# Recognition of Rubredoxin by an Antibody Fv

The target is rubredoxin from Azotobacter vinelandii: MSARFEGSYLGDATRLADDAVLECKICWQRYDPAEGDPVWQIPPGTPFAALPAHWRCPRCDGDREQFMVVDG

The starting Fv, numbered sequentially along each chain, is: VH: QVQLQQSGPRLVRPSQTLSLTCAISGDSVSNTDVTWSWIRQSPSRGLEWLGRTGYFGRWQNDYAVSVKSRITVNPDTSRNQFTLQLNSVTPEDTALYYCARLGFIKRRLPFEYWGQGTLVTVSS VL: QSALTQPASVSGSPGQSITISCTGTSSDVGYYSSVSWYQQHPDKAPKVLLYDDSRRASGVSSRFSGSKSGNTASLTISGLQAEDQADYHCSSFGGGDSWVFGGGTKLTVL

This is the structural model for those sequences.
Amino acid sequence: MSARFEGSYLGDATRLADDAVLECKICWQRYDPAEGDPVWQIPPGTPFAALPAHWRCPRCDGDREQFMVVDG
Amino acid sequence: QVQLQQSGPRLVRPSQTLSLTCAISGDSVSNTDVTWSWIRQSPSRGLEWLGRTGYFGRWQNDYAVSVKSRITVNPDTSRNQFTLQLNSVTPEDTALYYCARLGFIKRRLPFEYWGQGTLVTVSS
Amino acid sequence: QSALTQPASVSGSPGQSITISCTGTSSDVGYYSSVSWYQQHPDKAPKVLLYDDSRRASGVSSRFSGSKSGNTASLTISGLQAEDQADYHCSSFGGGDSWVFGGGTKLTVL
Repeated sequence: MSARFEGSYLGDATRLADDAVLECKICWQRYDPAEGDPVWQIPPGTPFAALPAHWRCPRCDGDREQFMVVDG
Repeated sequence: QVQLQQSGPRLVRPSQTLSLTCAISGDSVSNTDVTWSWIRQSPSRGLEWLGRTGYFGRWQNDYAVSVKSRITVNPDTSRNQFTLQLNSVTPEDTALYYCARLGFIKRRLPFEYWGQGTLVTVSS
Repeated sequence: QSALTQPASVSGSPGQSITISCTGTSSDVGYYSSVSWYQQHPDKAPKVLLYDDSRRASGVSSRFSGSKSGNTASLTISGLQAEDQADYHCSSFGGGDSWVFGGGTKLTVL
């Protein structure tokens, strides 16, 4: 069973560590807060939970629910 | 133009390993904009995605839960191909096996290119 | 893993329009999912017709169109021709983090 973005923090963003890395389950594009997202002009240091509500995967254009926390 | 050419045995005995190869022309197995899948088709289950391999920073795999304990999909960059190994087969693994390329740039997520298909029969 | 539900068969006469449905959960077919449709003639590999719910693949006739409402995607074939007689499959990246396919629909052109 994989945990989707919503399942990863279940509506409580304080449970998602600010430095958590997430990965798109469709295309494997990662969101790493240390790097931000140049395509969406998201600066380094931005937690996943702080991304714009309409943010989408910069590679495959999948929505936030397609991302899962990378444990590791 | 992209072409996928399959090869491998068509008859496999129960408990053995089913092995198939998919050779790629017109693209690279290490193309970061796509992934390479195996899909099978049988009368009882229809089309069934089995798993994939792809390169994005490193080689990665995803496998369907139904076969995850028995499947391996490996790339071979020197021959520009990828393989399916399915261990411990039973007659329920009898199916028409396809390799396919999945594209995923800008919500272009279809299996655009398919191999010709290999009917594999599992029987004694 | 959830299966996508398609009718087992549909039929139509040349020149008519038919619609094939594909129903799943919101994770499989809902607003944020991307549904693809494949045509499969006997003894041939599937050929992509539509992706991202309604976009036609290169070289596909405009007689093939797609739509999605709620958790049901639809393939519509207008101006039926004899060569449209084939099996049709829907597919998506499902909520179980794998690609899923519908059971397929056999279209008979009478």

All structures and binding outcomes here are computed, and none has been tested by experiment.

## The loops facing target Ile26 and Cys60

The heavy-chain F104K variant is predicted to bind worse than the starting design, which remains the incumbent. In CDR-H3, Phe104 rests against target Cys27, Arg59 and Cys60. The lysine variant yields no reliable pose, but a charged side chain plausibly suits this patch less than a hydrophobic one.

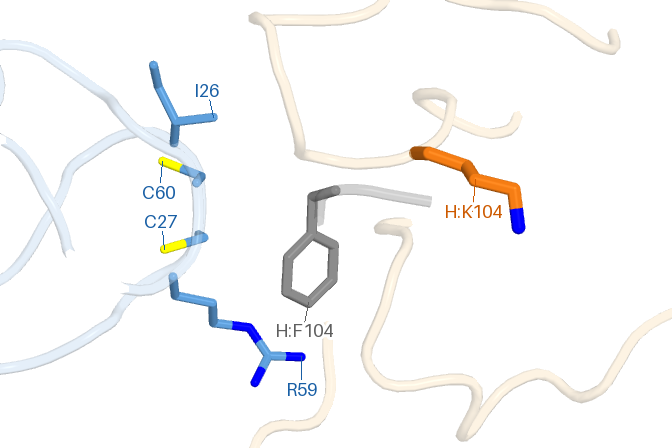
Heavy-chain F104K beside target Ile26, Cys27, Arg59 and Cys60, with the old side chain gray, the new one orange and target residues blue. These views use one predicted model apiece and draw its polar contacts as dashes; the text follows the consensus of the predictions, so the two can differ.

With heavy-chain R52Y, predicted binding goes down. Arg52 of CDR-H2 hydrogen-bonds to the backbone of target Lys25 and Ile26 and lies against Trp28. Tyrosine probably cannot reproduce that arrangement, although its pose is too uncertain to tell.

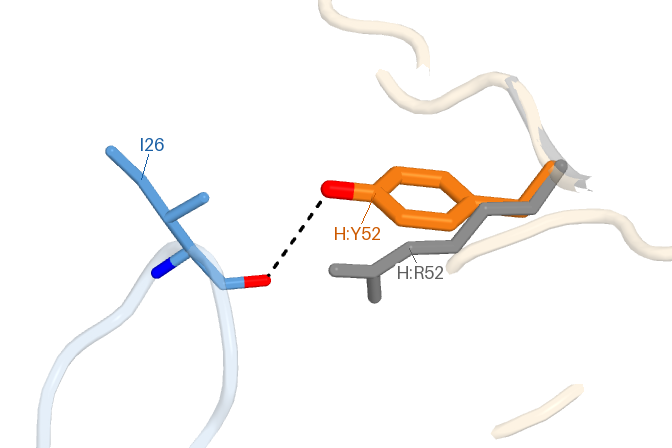
Heavy-chain R52Y near target Ile26, with the old binder overlaid on the new pose.

The heavy-chain R107K design is modelled to bind slightly more tightly and becomes the incumbent. Lysine preserves this CDR-H3 position's backbone hydrogen bond to target Cys60 and its contact with Asp61. The close approach to target Arg56 disappears, suggesting relief of charge repulsion.

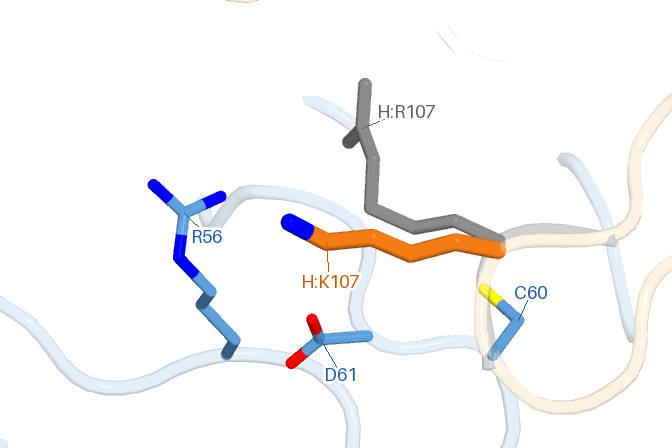
Heavy-chain R107K with target Arg56, Cys60 and Asp61.

Once heavy-chain K106W and light-chain F93Q are introduced, the Fv is expected to be a weaker binder. In the incumbent, heavy-chain Lys106 shares a backbone hydrogen bond with target Arg59, and light-chain Phe93 covers target Lys25 and Ile26. No dependable pose emerges, and neither mutation can be blamed alone.

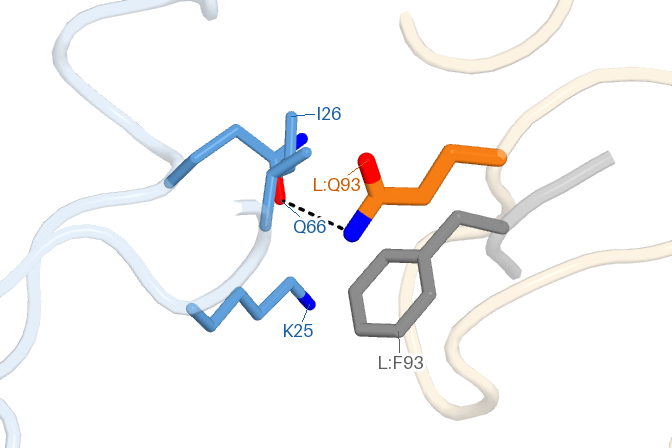
Light-chain F93Q with target Lys25, Ile26 and Gln66.

The heavy-chain K107G form is predicted to perform on a par with the incumbent, so lysine stays. Glycine loses the contacts with target Cys60 and Asp61, but heavy-chain Phe104 and Lys106 respectively now touch those residues, perhaps compensating.

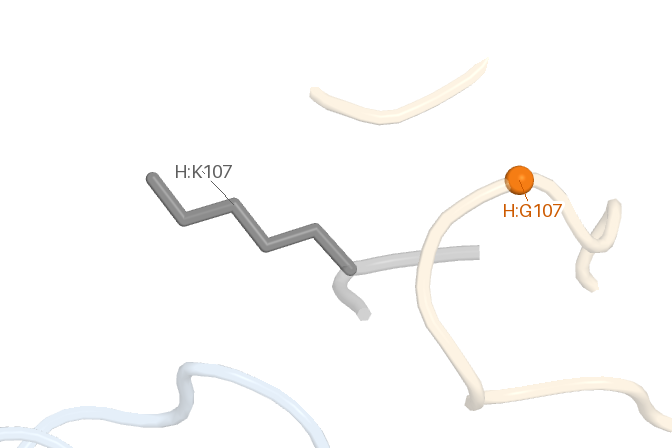
Heavy-chain K107G, with the old binder overlaid on the new pose and no target residue close enough to draw.

With heavy-chain F104L and light-chain Y32I, the Fv is expected to bind more avidly, and both mutations are kept. Leu104 retains contact with target Ile26 and Cys27 but leaves Arg59. In CDR-L1, Ile32 touches target Asp63 as tyrosine does, adding contact with Glu65 and a backbone hydrogen bond to Gln66. This broader footprint may help, though the mutations' contributions cannot be separated.

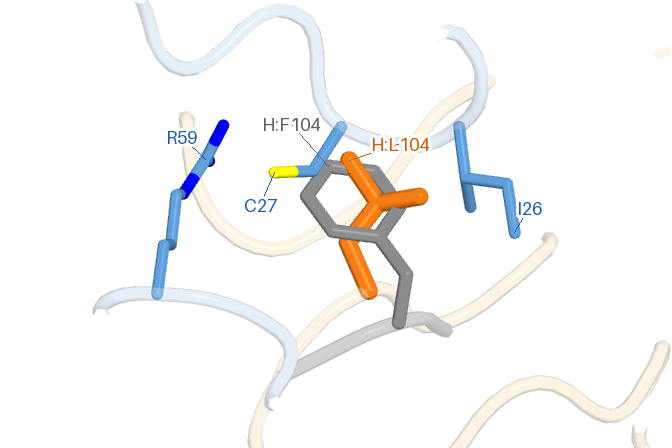
Heavy-chain F104L with target Ile26, Cys27 and Arg59.

## The target's strands and the light-chain rim

The heavy-chain Q60R variant is predicted to bind better and becomes the incumbent. Like glutamine, this CDR-H2 arginine lies against target Trp28, but it also forms a salt bridge with Glu23. Heavy-chain Asp33 pairs with target Arg59, and heavy-chain Arg58 no longer crowds target Arg30, so better charge matching is a likely explanation.

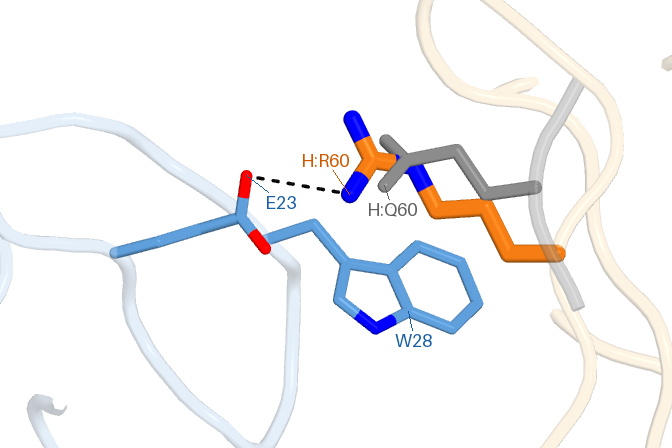
Heavy-chain Q60R with target Glu23 and Trp28.

With heavy-chain F56R, computed binding stays put, and phenylalanine is retained. Both side chains contact target Trp28 and Arg59. Arginine adds hydrogen bonds to target Gln29 and the Trp28 backbone, but placing its charge beside Arg59 may cancel the benefit.

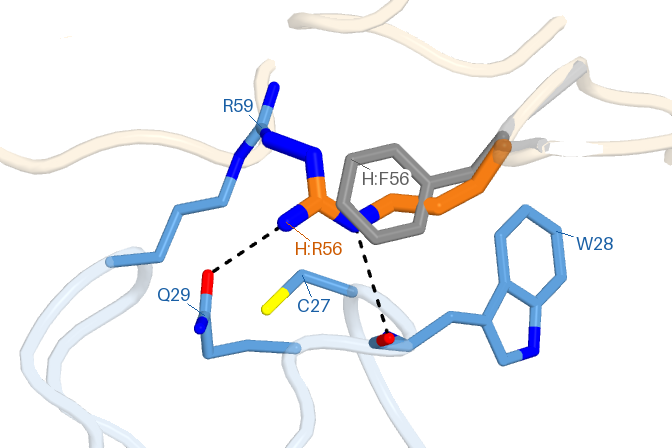
Heavy-chain F56R with target Cys27, Trp28, Gln29 and Arg59.

The light-chain G94A design is modelled to bind about as tightly as the incumbent and is set aside. Neither residue at this CDR-L3 position steadily touches the target, and the contacts gained and lost elsewhere appear to balance.

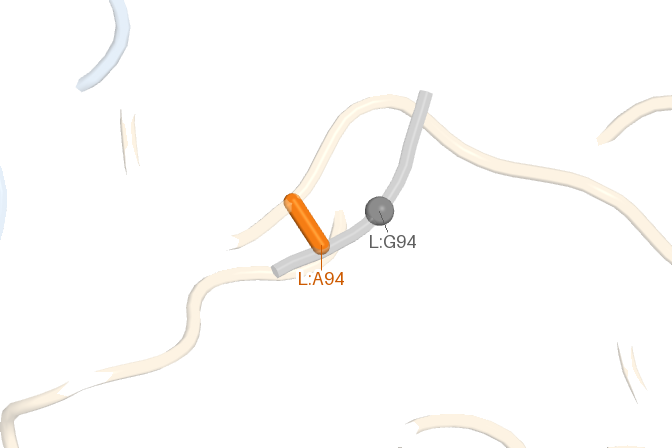
Light-chain G94A, with no target residue close enough to draw.

Once heavy-chain R60F is introduced, predicted binding weakens, so arginine stays. Phenylalanine still meets target Trp28 but cannot pair with Glu23, and the bridge from heavy-chain Asp33 to target Arg59 also goes. Leaving Glu23 without a polar partner may account for part of the loss.

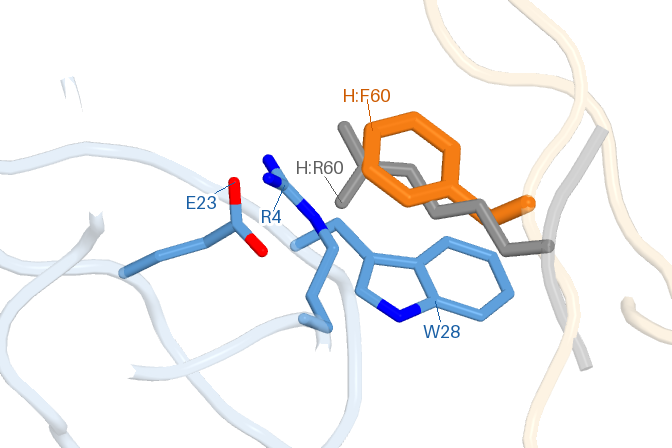
Heavy-chain R60F with target Arg4, Glu23 and Trp28.

The light-chain S27Y form is computed to match the incumbent and is not adopted. This CDR-L1 position exchanges a backbone hydrogen bond to target Arg4 for contact with Ser2, apparently an even trade near the target's amino terminus.

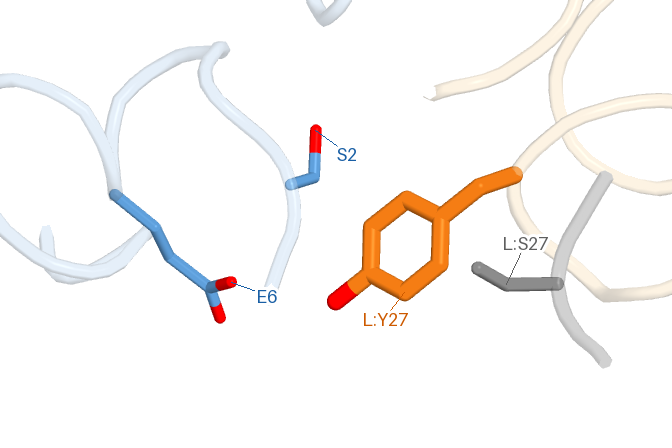
Light-chain S27Y near target Ser2 and Glu6, with the old binder overlaid on the new pose.

## Around target Asp63 and Trp28

With heavy-chain L109P and light-chain Y31R, the Fv is expected to bind more avidly, and this design becomes the incumbent. Pro109 gives up leucine's contact with target Ile26. Where Tyr31 only grazes target Asp63 and Glu65, Arg31 forms salt bridges with both. A positive charge suits this acidic patch, though neither mutation is tested alone.

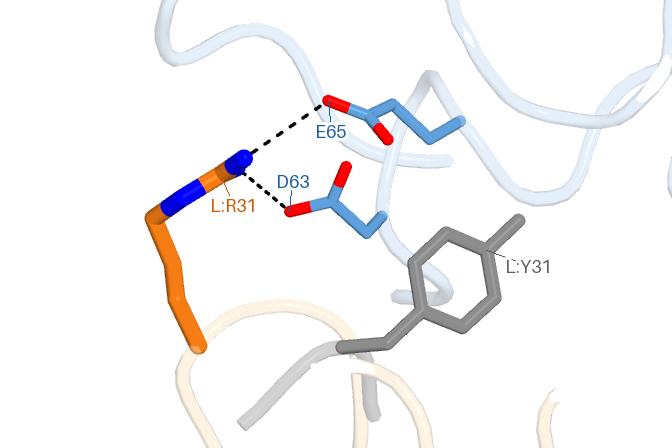
Light-chain Y31R near target Asp63 and Glu65, with the old binder overlaid on the new pose.

The heavy-chain R52I variant is predicted to bind far worse. Isoleucine keeps contact with target Trp28, but its side chain cannot hydrogen-bond to the backbone of Lys25 and Ile26. Together with the tyrosine result, this suggests that the site depends on arginine's reach and hydrogen-bond donors.

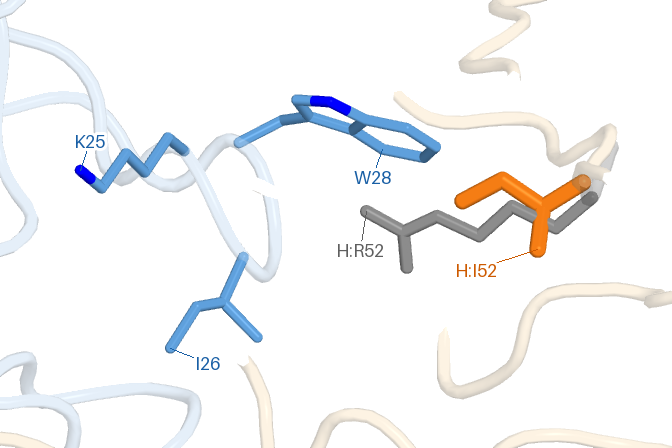
Heavy-chain R52I with target Lys25, Ile26 and Trp28.

With heavy-chain T35R, modelled binding is about unchanged, and the incumbent stands. Either residue at this CDR-H1 position touches target Trp28. Arginine gains a hydrogen bond to the backbone of target Cys27, possibly offset by repulsion from Arg59.

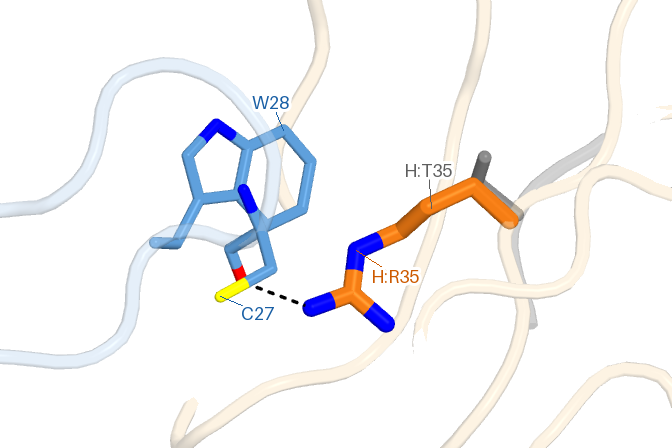
Heavy-chain T35R with target Cys27 and Trp28.

The design combining heavy-chain T35A and G57Y is computed to bind more tightly than the incumbent and replaces it. Ala35 preserves threonine's contact with target Trp28, while Tyr57, like glycine, makes no lasting target contact. Heavy-chain Asp62 and Leu104 now engage target Trp28, and heavy-chain Ile105 meets target Arg59. The mutated residues' own contacts do not explain the gain, which may be indirect.

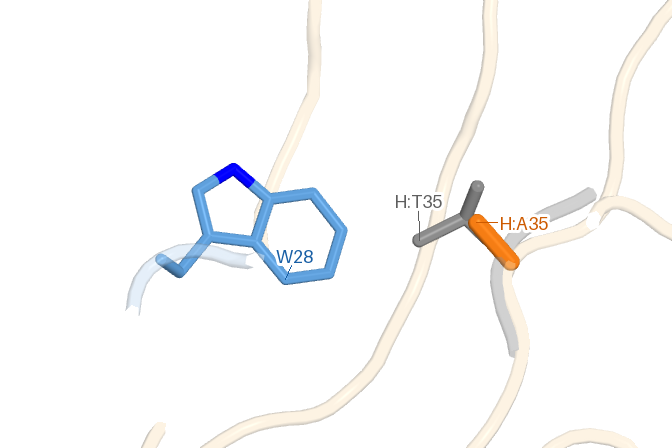
Heavy-chain T35A with target Trp28.

The heavy-chain R60I form is predicted to perform on a par with the incumbent, so arginine remains. Isoleucine keeps contact with target Trp28 and loses the Glu23 salt bridge. Heavy-chain Tyr57, however, now hydrogen-bonds to target Glu23 and Arg30. The R60F design lacks this substitute partner, which may explain the different outcomes.

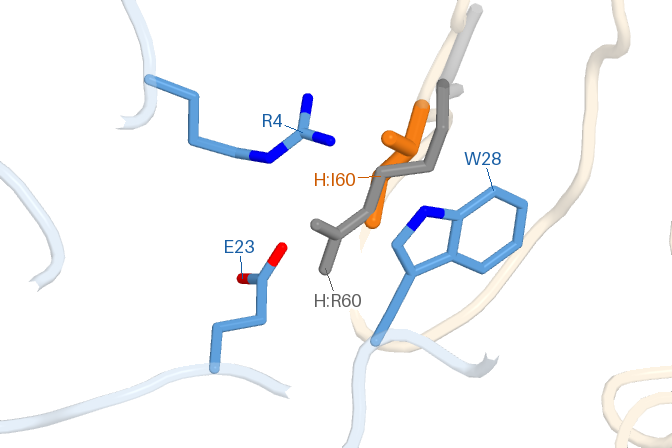
Heavy-chain R60I with target Arg4, Glu23 and Trp28.

## The interface as a whole

The best design carries heavy-chain T35A, G57Y, Q60R, F104L, R107K and L109P with light-chain Y31R and Y32I. Its interface is confidently modelled, and it is predicted to bind far better than the starting Fv.

Its sequence is: VH: QVQLQQSGPRLVRPSQTLSLTCAISGDSVSNTDVAWSWIRQSPSRGLEWLGRTGYFYRWRNDYAVSVKSRITVNPDTSRNQFTLQLNSVTPEDTALYYCARLGLIKKRPPFEYWGQGTLVTVSS VL: QSALTQPASVSGSPGQSITISCTGTSSDVGRISSVSWYQQHPDKAPKVLLYDDSRRASGVSSRFSGSKSGNTASLTISGLQAEDQADYHCSSFGGGDSWVFGGGTKLTVL

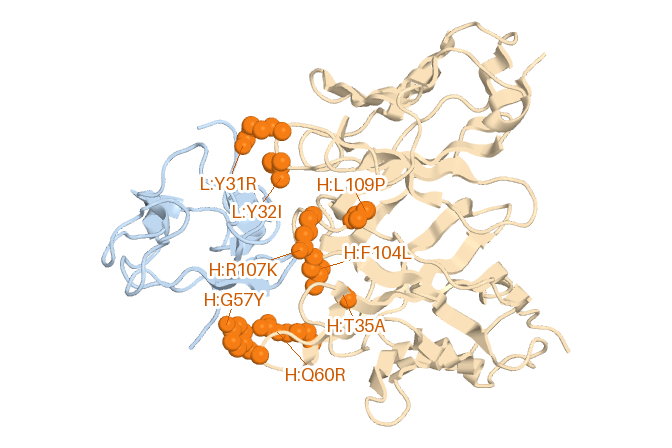
The whole final complex, with the target pale blue, the binder pale orange and side chains that differ from the start as orange spheres.

The predictions favor a binder that surrounds target Trp28 and holds the Lys25–Ile26 backbone with heavy-chain Arg52. They favor hydrophobic side chains at heavy-chain 104 and light-chain 93, against the target's Lys25–Trp28 stretch, although the evidence for position 93 comes from paired mutations.

The surrounding charges appear to want complementary partners: heavy-chain Arg60 or a nearby hydrogen-bond donor for target Glu23, heavy-chain Asp33 for target Arg59, and light-chain Asp97 for target Lys25. Light-chain Arg31 and Ile32, each introduced alongside another mutation, fit the patch at target Asp63 and Glu65.

The predictions argue against replacing heavy-chain Arg52, placing lysine at heavy-chain 104, or leaving target Glu23 unpartnered. Extra arginines beside target Arg59 bring no expected gain, even when they add hydrogen bonds.